A tryptophan lying just ahead of a pair of cysteines marks one end of this binding site, which continues along a helix rich in aromatic residues to a positively charged stretch near the N-terminus. The target was a Flavobacteriaceae protein annotated for protein folding and stabilization, possibly one domain of a longer chain.

Target sequence: MKQNKPKKKRHPFWSFFWLTFLVVSLWFAWYSFYVPSNAITWTNNFESAQKLAIKADKNIMIFFTADWCSPCRIMKREVFADNEVKKAMDSKIVSLEIDIDIINNQELVKQYNIGATPTTIFINPQGDVIDYAVGKVEKSKFLEMLERQKGLSEK

The starting design was a 69-residue minibinder with two helices joined by a loop.

Starting sequence: DEEYYRRRRRRIIIEILMTILFIIHTTIMIYHLYLDKKGVGSKYVFELKTITYILEIILFILQKIDDNQ

Computed backbone of the complex, before any changes:
Amino acid sequence: MKQNKPKKKRHPFWSFFWLTFLVVSLWFAWYSFYVPSNAITWTNNFESAQKLAIKADKNIMIFFTADWCSPCRIMKREVFADNEVKKAMDSKIVSLEIDIDIINNQELVKQYNIGATPTTIFINPQGDVIDYAVGKVEKSKFLEMLERQKGLSEK
Amino acid sequence: DEEYYRRRRRRIIIEILMTILFIIHTTIMIYHLYLDKKGVGSKYVFELKTITYILEIILFILQKIDDNQ
Repeated sequence: MKQNKPKKKRHPFWSFFWLTFLVVSLWFAWYSFYVPSNAITWTNNFESAQKLAIKADKNIMIFFTADWCSPCRIMKREVFADNEVKKAMDSKIVSLEIDIDIINNQELVKQYNIGATPTTIFINPQGDVIDYAVGKVEKSKFLEMLERQKGLSEK
Repeated sequence: DEEYYRRRRRRIIIEILMTILFIIHTTIMIYHLYLDKKGVGSKYVFELKTITYILEIILFILQKIDDNQ
């Protein structure tokens, strides 16, 4: 006689609602973490970037980032994955990416007084700051900052 | 009987937790989108979002287990 009692059933509206919430929230999670590959030639460390910059007579762009930084991932998707940006960067600057959470990078973070991510700085091969932007930079502004670089175009 | 009322209480508790989590998750998501528009990252918001996604998945699994009983 215990088996004659029907199982409780959840109202179909609420089952659909919670499933929809799960699917939508997981899609946002995927979108938030999505970073496409880019063709930018990133240098491995500051010393390598400095040697290349001296040899090529180019300024260095340092991109300060972190794994938890959502706007940094937006820049990687919308700026650094762009072919026009790649061509401009390859011709004008040496690119260096610095994760602020890595212990070996703390000297650079302190040296340039980095307090937020993303932060983009342009330095000469000697290490002097030429230009900087705190926060996410859109493609159009990033290209303008590149156009102001003094590289070979000044000659 | 006692089993019936225990299942009902458990279902009510799960629905309350799902509702609370929905409100929290939606609020954090709105704030995350605001910070993305401002262009500055926040480690604290990242950690809160991670915790809420973990809890969302756990509660959804518990809800489905409860539905099968």

All structures and changes in binding described here were computed, not measured. Each round mutated the baseline, the best design up to that point.

## Round 1: Y4M/F60H

Y4M/F60H left predicted affinity about the same, and the baseline was kept. Binder Y4, in helix 1, had only grazed target K8, and methionine made no lasting contact. In helix 2, F60 had rested against target L19 and L22. Histidine kept L22 and hydrogen bonded to the backbone of target W18, which may have offset the lost hydrophobic contact.

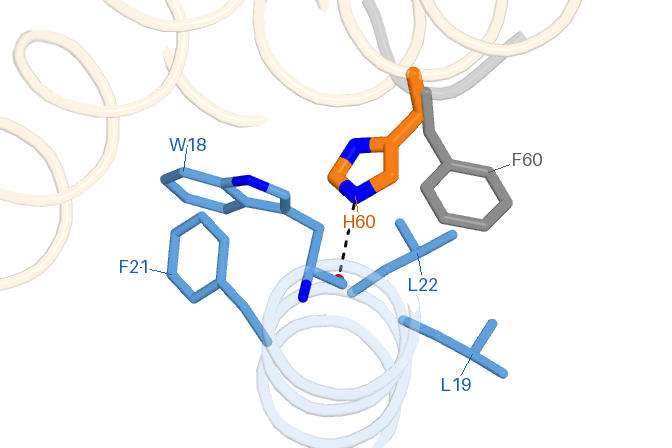
Binder F60H beside target W18, L19, F21 and L22, with the old side chain in gray, the new one in orange and target residues in blue. Throughout, dashed lines are the polar contacts of just the one model drawn; a bond that most other predictions lack is treated as absent in the text.

## Round 2: F60R

F60R underperformed in silico and was discarded. Arginine lay against target W18 but gave up both L19 and L22. This leucine patch probably suited a compact ring, whether phenylalanine or histidine, better than a long, charged chain.

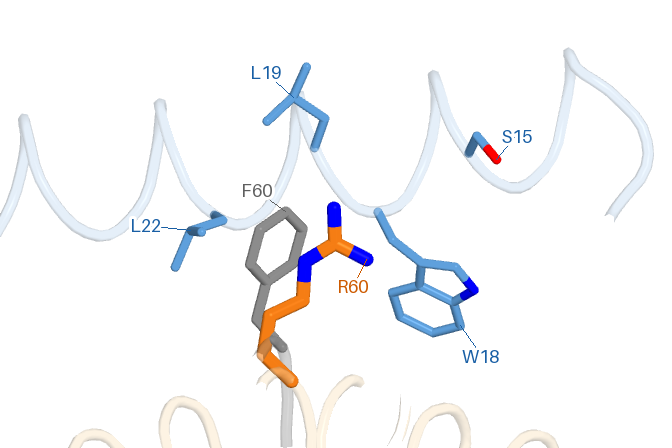
Binder F60R with target S15, W18, L19 and L22.

## Round 3: D36N/T50K

With D36N/T50K, predicted affinity held steady and the baseline stood. Near the end of binder helix 1, asparagine reproduced the aspartate's hydrogen bond to target S70 and its contact with I74, suggesting that the negative charge was dispensable. Binder position 50, in helix 2, engaged the target with neither side chain.

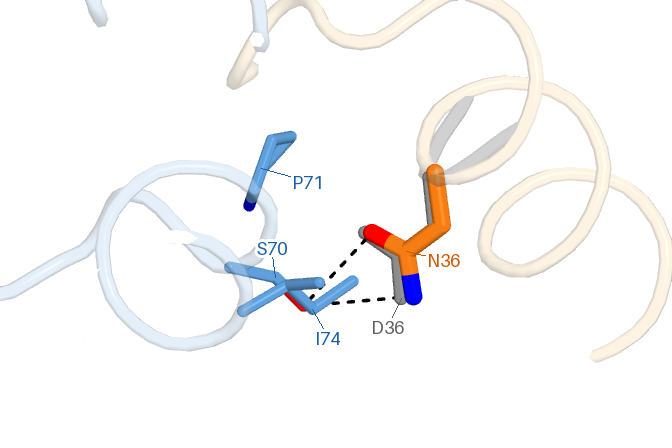
Binder D36N with target S70, P71 and I74.

## Round 4: T50K

T50K alone was expected neither to help nor to hurt, and was not retained. Lysine again found no partner on the target. Binder H32 and L33 gained contacts with target F28 in this model, without evident benefit.

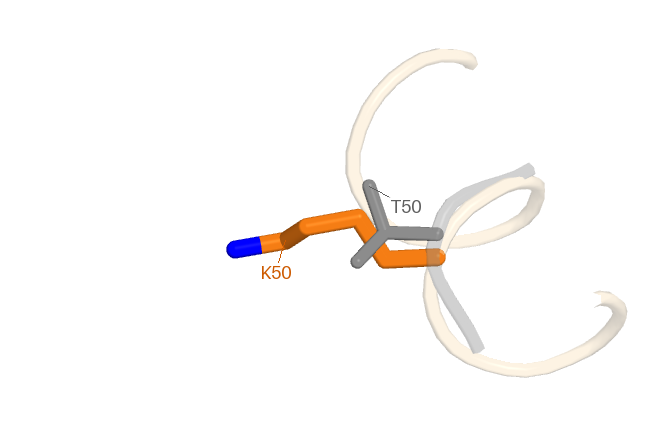
Binder T50K, with no target residue near enough to be drawn.

## Round 5: R7E

R7E made no appreciable difference to predicted affinity, so the baseline remained. Binder R7, early in helix 1, had merely brushed target K7. Glutamate offered a complementary charge but formed no stable pair with the lysine.

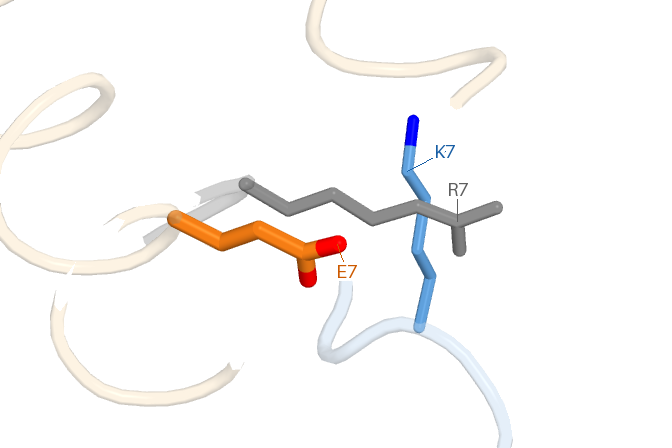
Binder R7E near target K7.

## Round 6: Y53Q

Y53Q increased predicted affinity and became the baseline. In the middle of binder helix 2, tyrosine had covered target S25, L26 and A29 and hydrogen bonded to the S25 backbone. Glutamine gave up A29, stayed against S25 and L26, and hydrogen bonded to S25 itself.

Binder H32, L33 and K49 also came into contact with target F28. The slimmer side chain may have let the helices settle together more closely, although the H32 and L33 contacts had appeared in round 4 without a gain.

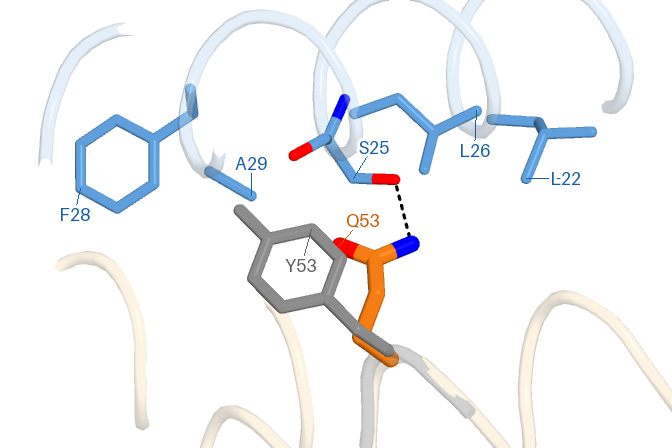
Binder Y53Q with target L22, S25, L26, F28 and A29.

## Round 7: E3D/H25F

Predicted affinity decreased with E3D/H25F, and the pair was dropped. Binder position 3 stayed clear of the target. In mid-helix 1, phenylalanine kept the histidine's contact with target F21 and added S25. Elsewhere, binder K49 left target F28, and the baseline's hydrogen bonds from binder R11 to the target K8 backbone and from binder H32 to target S70 disappeared. The larger ring may have shifted the fit, but it was not tested alone.

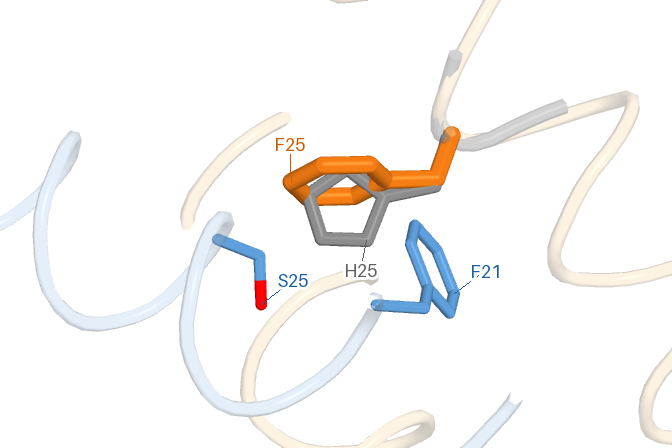
Binder H25F with target F21 and S25.

## Round 8: R11Y/F46E/F60L/Q63L

R11Y/F46E/F60L/Q63L underperformed the baseline by a wide margin in silico and was set aside. Binder Y11 leaned on target R10 but lacked the arginine's bond to the K8 backbone. At the start of helix 2, E46 formed a salt bridge with target R73 while abandoning F33 and W68, which the phenylalanine had touched.

Further along, binder L60 retained only L22 of the target W18/L19/L22 patch, and L63 kept R10 but lost W18. Binder H32 and L33 also withdrew from target F28. Widespread loss of aromatic contact was a plausible cause, though no single mutation could be blamed.

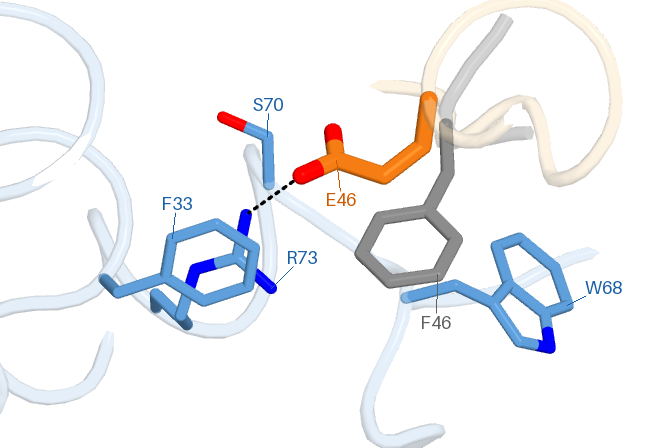
Binder F46E with target F33, W68, S70 and R73.

## Round 9: F22V/D36W

F22V/D36W was expected to hurt binding severely and was rejected. Binder F22, in helix 1, had nestled among target F17, W18 and F21, and the shorter valine no longer reached F17. Tryptophan at binder position 36 touched target Y31 and I74 but lost the hydrogen bond to S70. Either a less filled aromatic cluster or bulk at a polar spot could have been responsible.

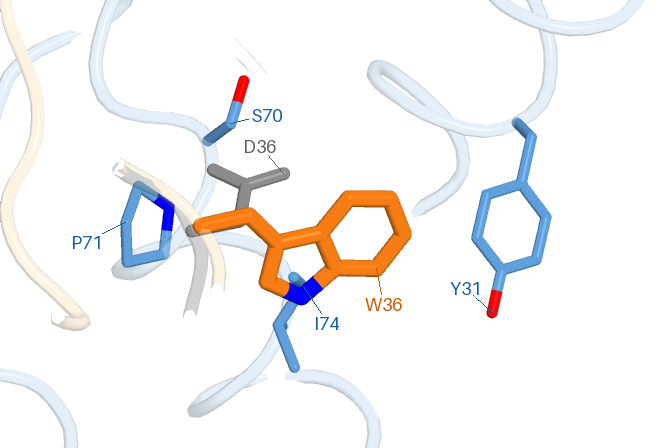
Binder D36W with target Y31, S70, P71 and I74.

## Round 10: R11E

Predicted affinity was essentially unchanged by R11E, which was not adopted. Binder R11 had bonded to the target K8 backbone while sitting near the like charge of R10. Glutamate removed both the bond and the repulsion, so the effects may have cancelled, or both may have been minor.

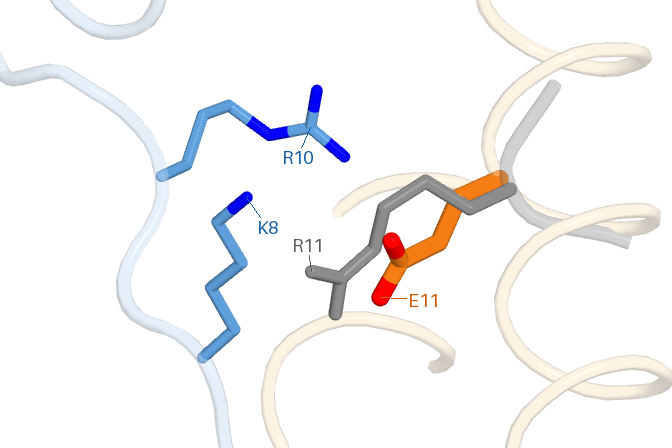
Binder R11E near target K8 and R10.

## Round 11: F46D/K49F

F46D/K49F outperformed the baseline in silico and replaced it. Binder D46 formed a salt bridge with target R73 and, unlike the glutamate of round 8, remained against F33 and W68. One turn along helix 2, K49 had touched only target F28, whereas phenylalanine spanned F28, A29 and F33, a nonpolar surface well suited to a ring. Binder H32 also switched its hydrogen bond from target S70 to S32. The gain could not be divided between the two mutations.

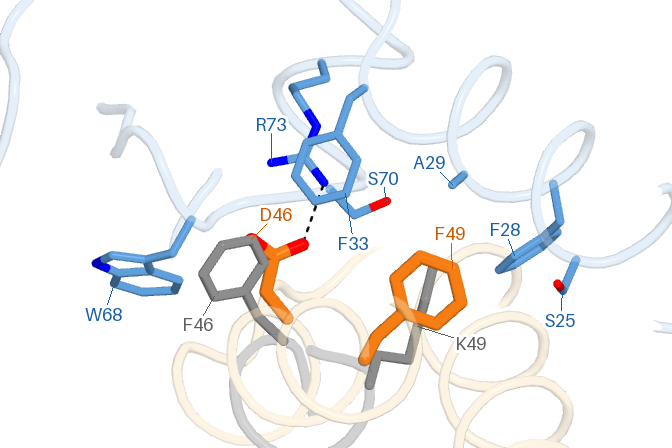
Binder F46D/K49F with target S25, F28, A29, F33, W68, S70 and R73.

## Round 12: D46Q

D46Q performed on a par with the baseline in silico, and aspartate was kept. Glutamine preserved the contacts with target F33 and W68 and replaced the R73 salt bridge with a hydrogen bond. A neutral polar partner for R73 therefore appeared sufficient.

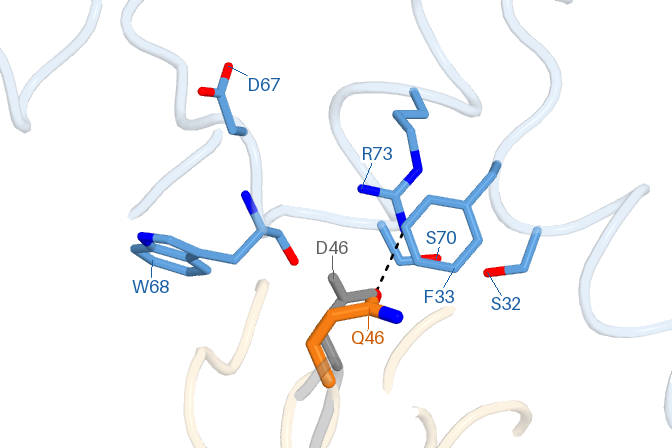
Binder D46Q with target S32, F33, D67, W68, S70 and R73.

## Round 13: R7M/M18L/D36E/K43R

No net change in predicted affinity followed R7M/M18L/D36E/K43R, and the baseline carried on. Binder M7 stayed off the target, and L18 took over the methionine's contact with target W18. E36 kept target S70 and I74 and added a hydrogen bond to S32, while R43 stayed on target W68 and added a salt bridge to D101. Meanwhile, binder H32 lost its bond to target S32 and binder E56 lost hold of L22, possibly offsetting the additions.

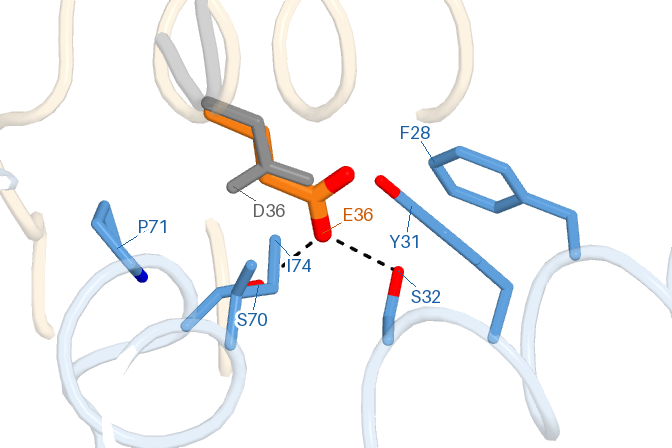
Binder D36E with target F28, Y31, S32, S70, P71 and I74.

## Round 14: R11K/M18A/V40G/E56R

R11K/M18A/V40G/E56R decreased predicted affinity sharply and was not carried forward. Binder K11 lost the bond to the target K8 backbone and remained near the positive R10. A18 still touched target W18, with less surface to offer, and loop position 40 was marginal before and after.

The clearest change was in binder helix 2, where E56 had contacted target F21 and L22 and hydrogen bonded to S25 and the L22 backbone. Arginine retained only F21. This loss may have contributed, but it was not isolated.

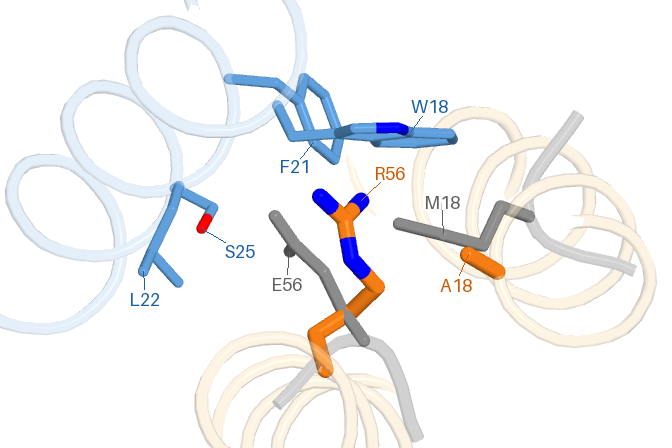
Binder E56R and M18A with target W18, F21, L22 and S25.

## Round 15: H32Q/L35N/E56N/Q63F

Predicted affinity increased with H32Q/L35N/E56N/Q63F, which became the new baseline. Binder Q32 matched the histidine's contact with target F28 and its hydrogen bond to S32, and N35, like leucine, only skimmed target P71. N56 released target L22 but kept F21 and the S25 hydrogen bond that arginine had lost.

Near the end of helix 2, binder Q63 had touched only target R10 in the preceding baseline, whereas phenylalanine lay against R10, W14, S15 and W18. A ring can stack against both arginine and tryptophan, making this an attractive explanation, although the mutations were only tested together.

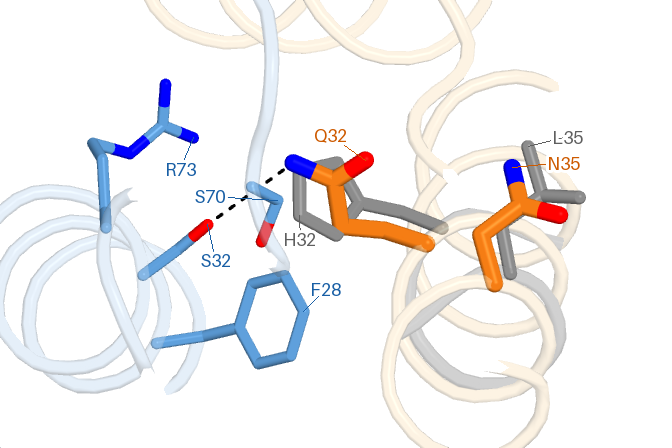
Binder H32Q and L35N with target F28, S32, S70 and R73.

## Round 16: R11E

On this baseline, R11E had no clear effect on predicted affinity and was left out. Glutamate lay against target R10, as arginine had, but formed no salt bridge, and binder D67 lost its contact with R10. As in round 10, reversing the charge here brought no computed benefit.

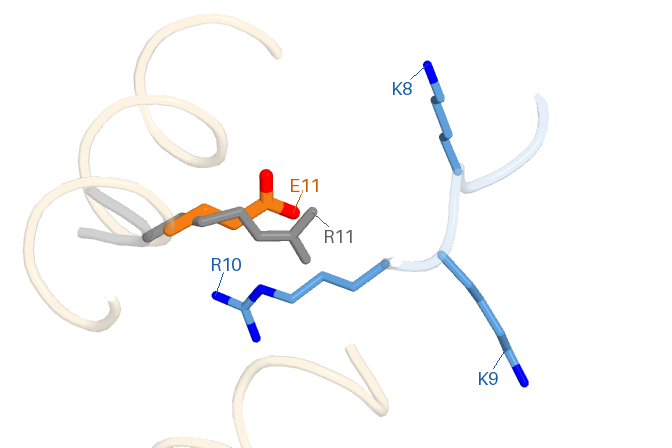
Binder R11E with target K8, K9 and R10.

## The final design

The best design came from round 15 and carried H32Q/L35N/F46D/K49F/Y53Q/E56N/Q63F. It far outperformed the starting design in silico, and its interface was predicted with confidence.

Final sequence: DEEYYRRRRRRIIIEILMTILFIIHTTIMIYQLYNDKKGVGSKYVDELFTITQILNIILFILFKIDDNQ

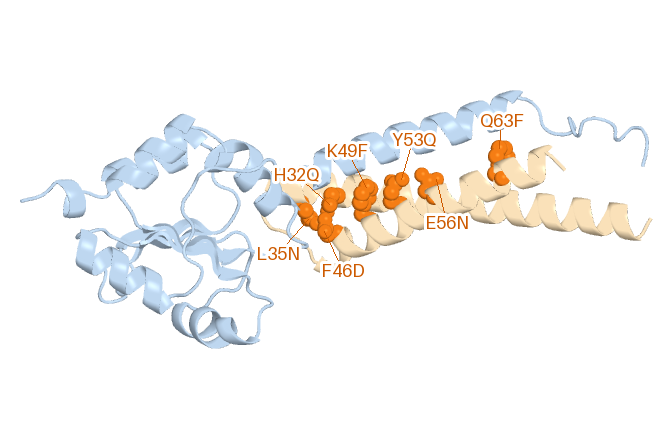
The final complex, with the target in pale blue, the binder in pale orange and side chains that differ from the start as orange spheres.

## What the target favors

The predictions favored aromatic side chains along the target's hydrophobic helix: binder F22 against target F17, W18 and F21, F49 against F28, A29 and F33, F60 against W18, L19 and L22, and F63 between R10 and the tryptophans W14 and W18. Histidine also appeared acceptable at position 60.

Between these patches, the models preferred modest polar residues. Binder Q53 and N56 hydrogen bonded to target S25, and Y53Q was the only gain traced to a single mutation. Target S70 accepted aspartate, asparagine or glutamate at binder position 36, and target R73 accepted aspartate or glutamine at position 46, which also stayed against F33 and W68. Throughout, the starting and final models shared backbone hydrogen bonds from binder G39 and G41 to target K136 and T117, and salt bridges from binder E15 and D66 to target R10, though none of these binder residues was mutated.

The predictions argued against arginine at binder position 60. With less certainty, because the mutations came in groups, they also disfavored arginine at 56, bulky rings at 25 and 36, and smaller aliphatic residues at 18, 22 and 60. Changing the charge at binder positions 7, 11 or 50 offered no predicted advantage.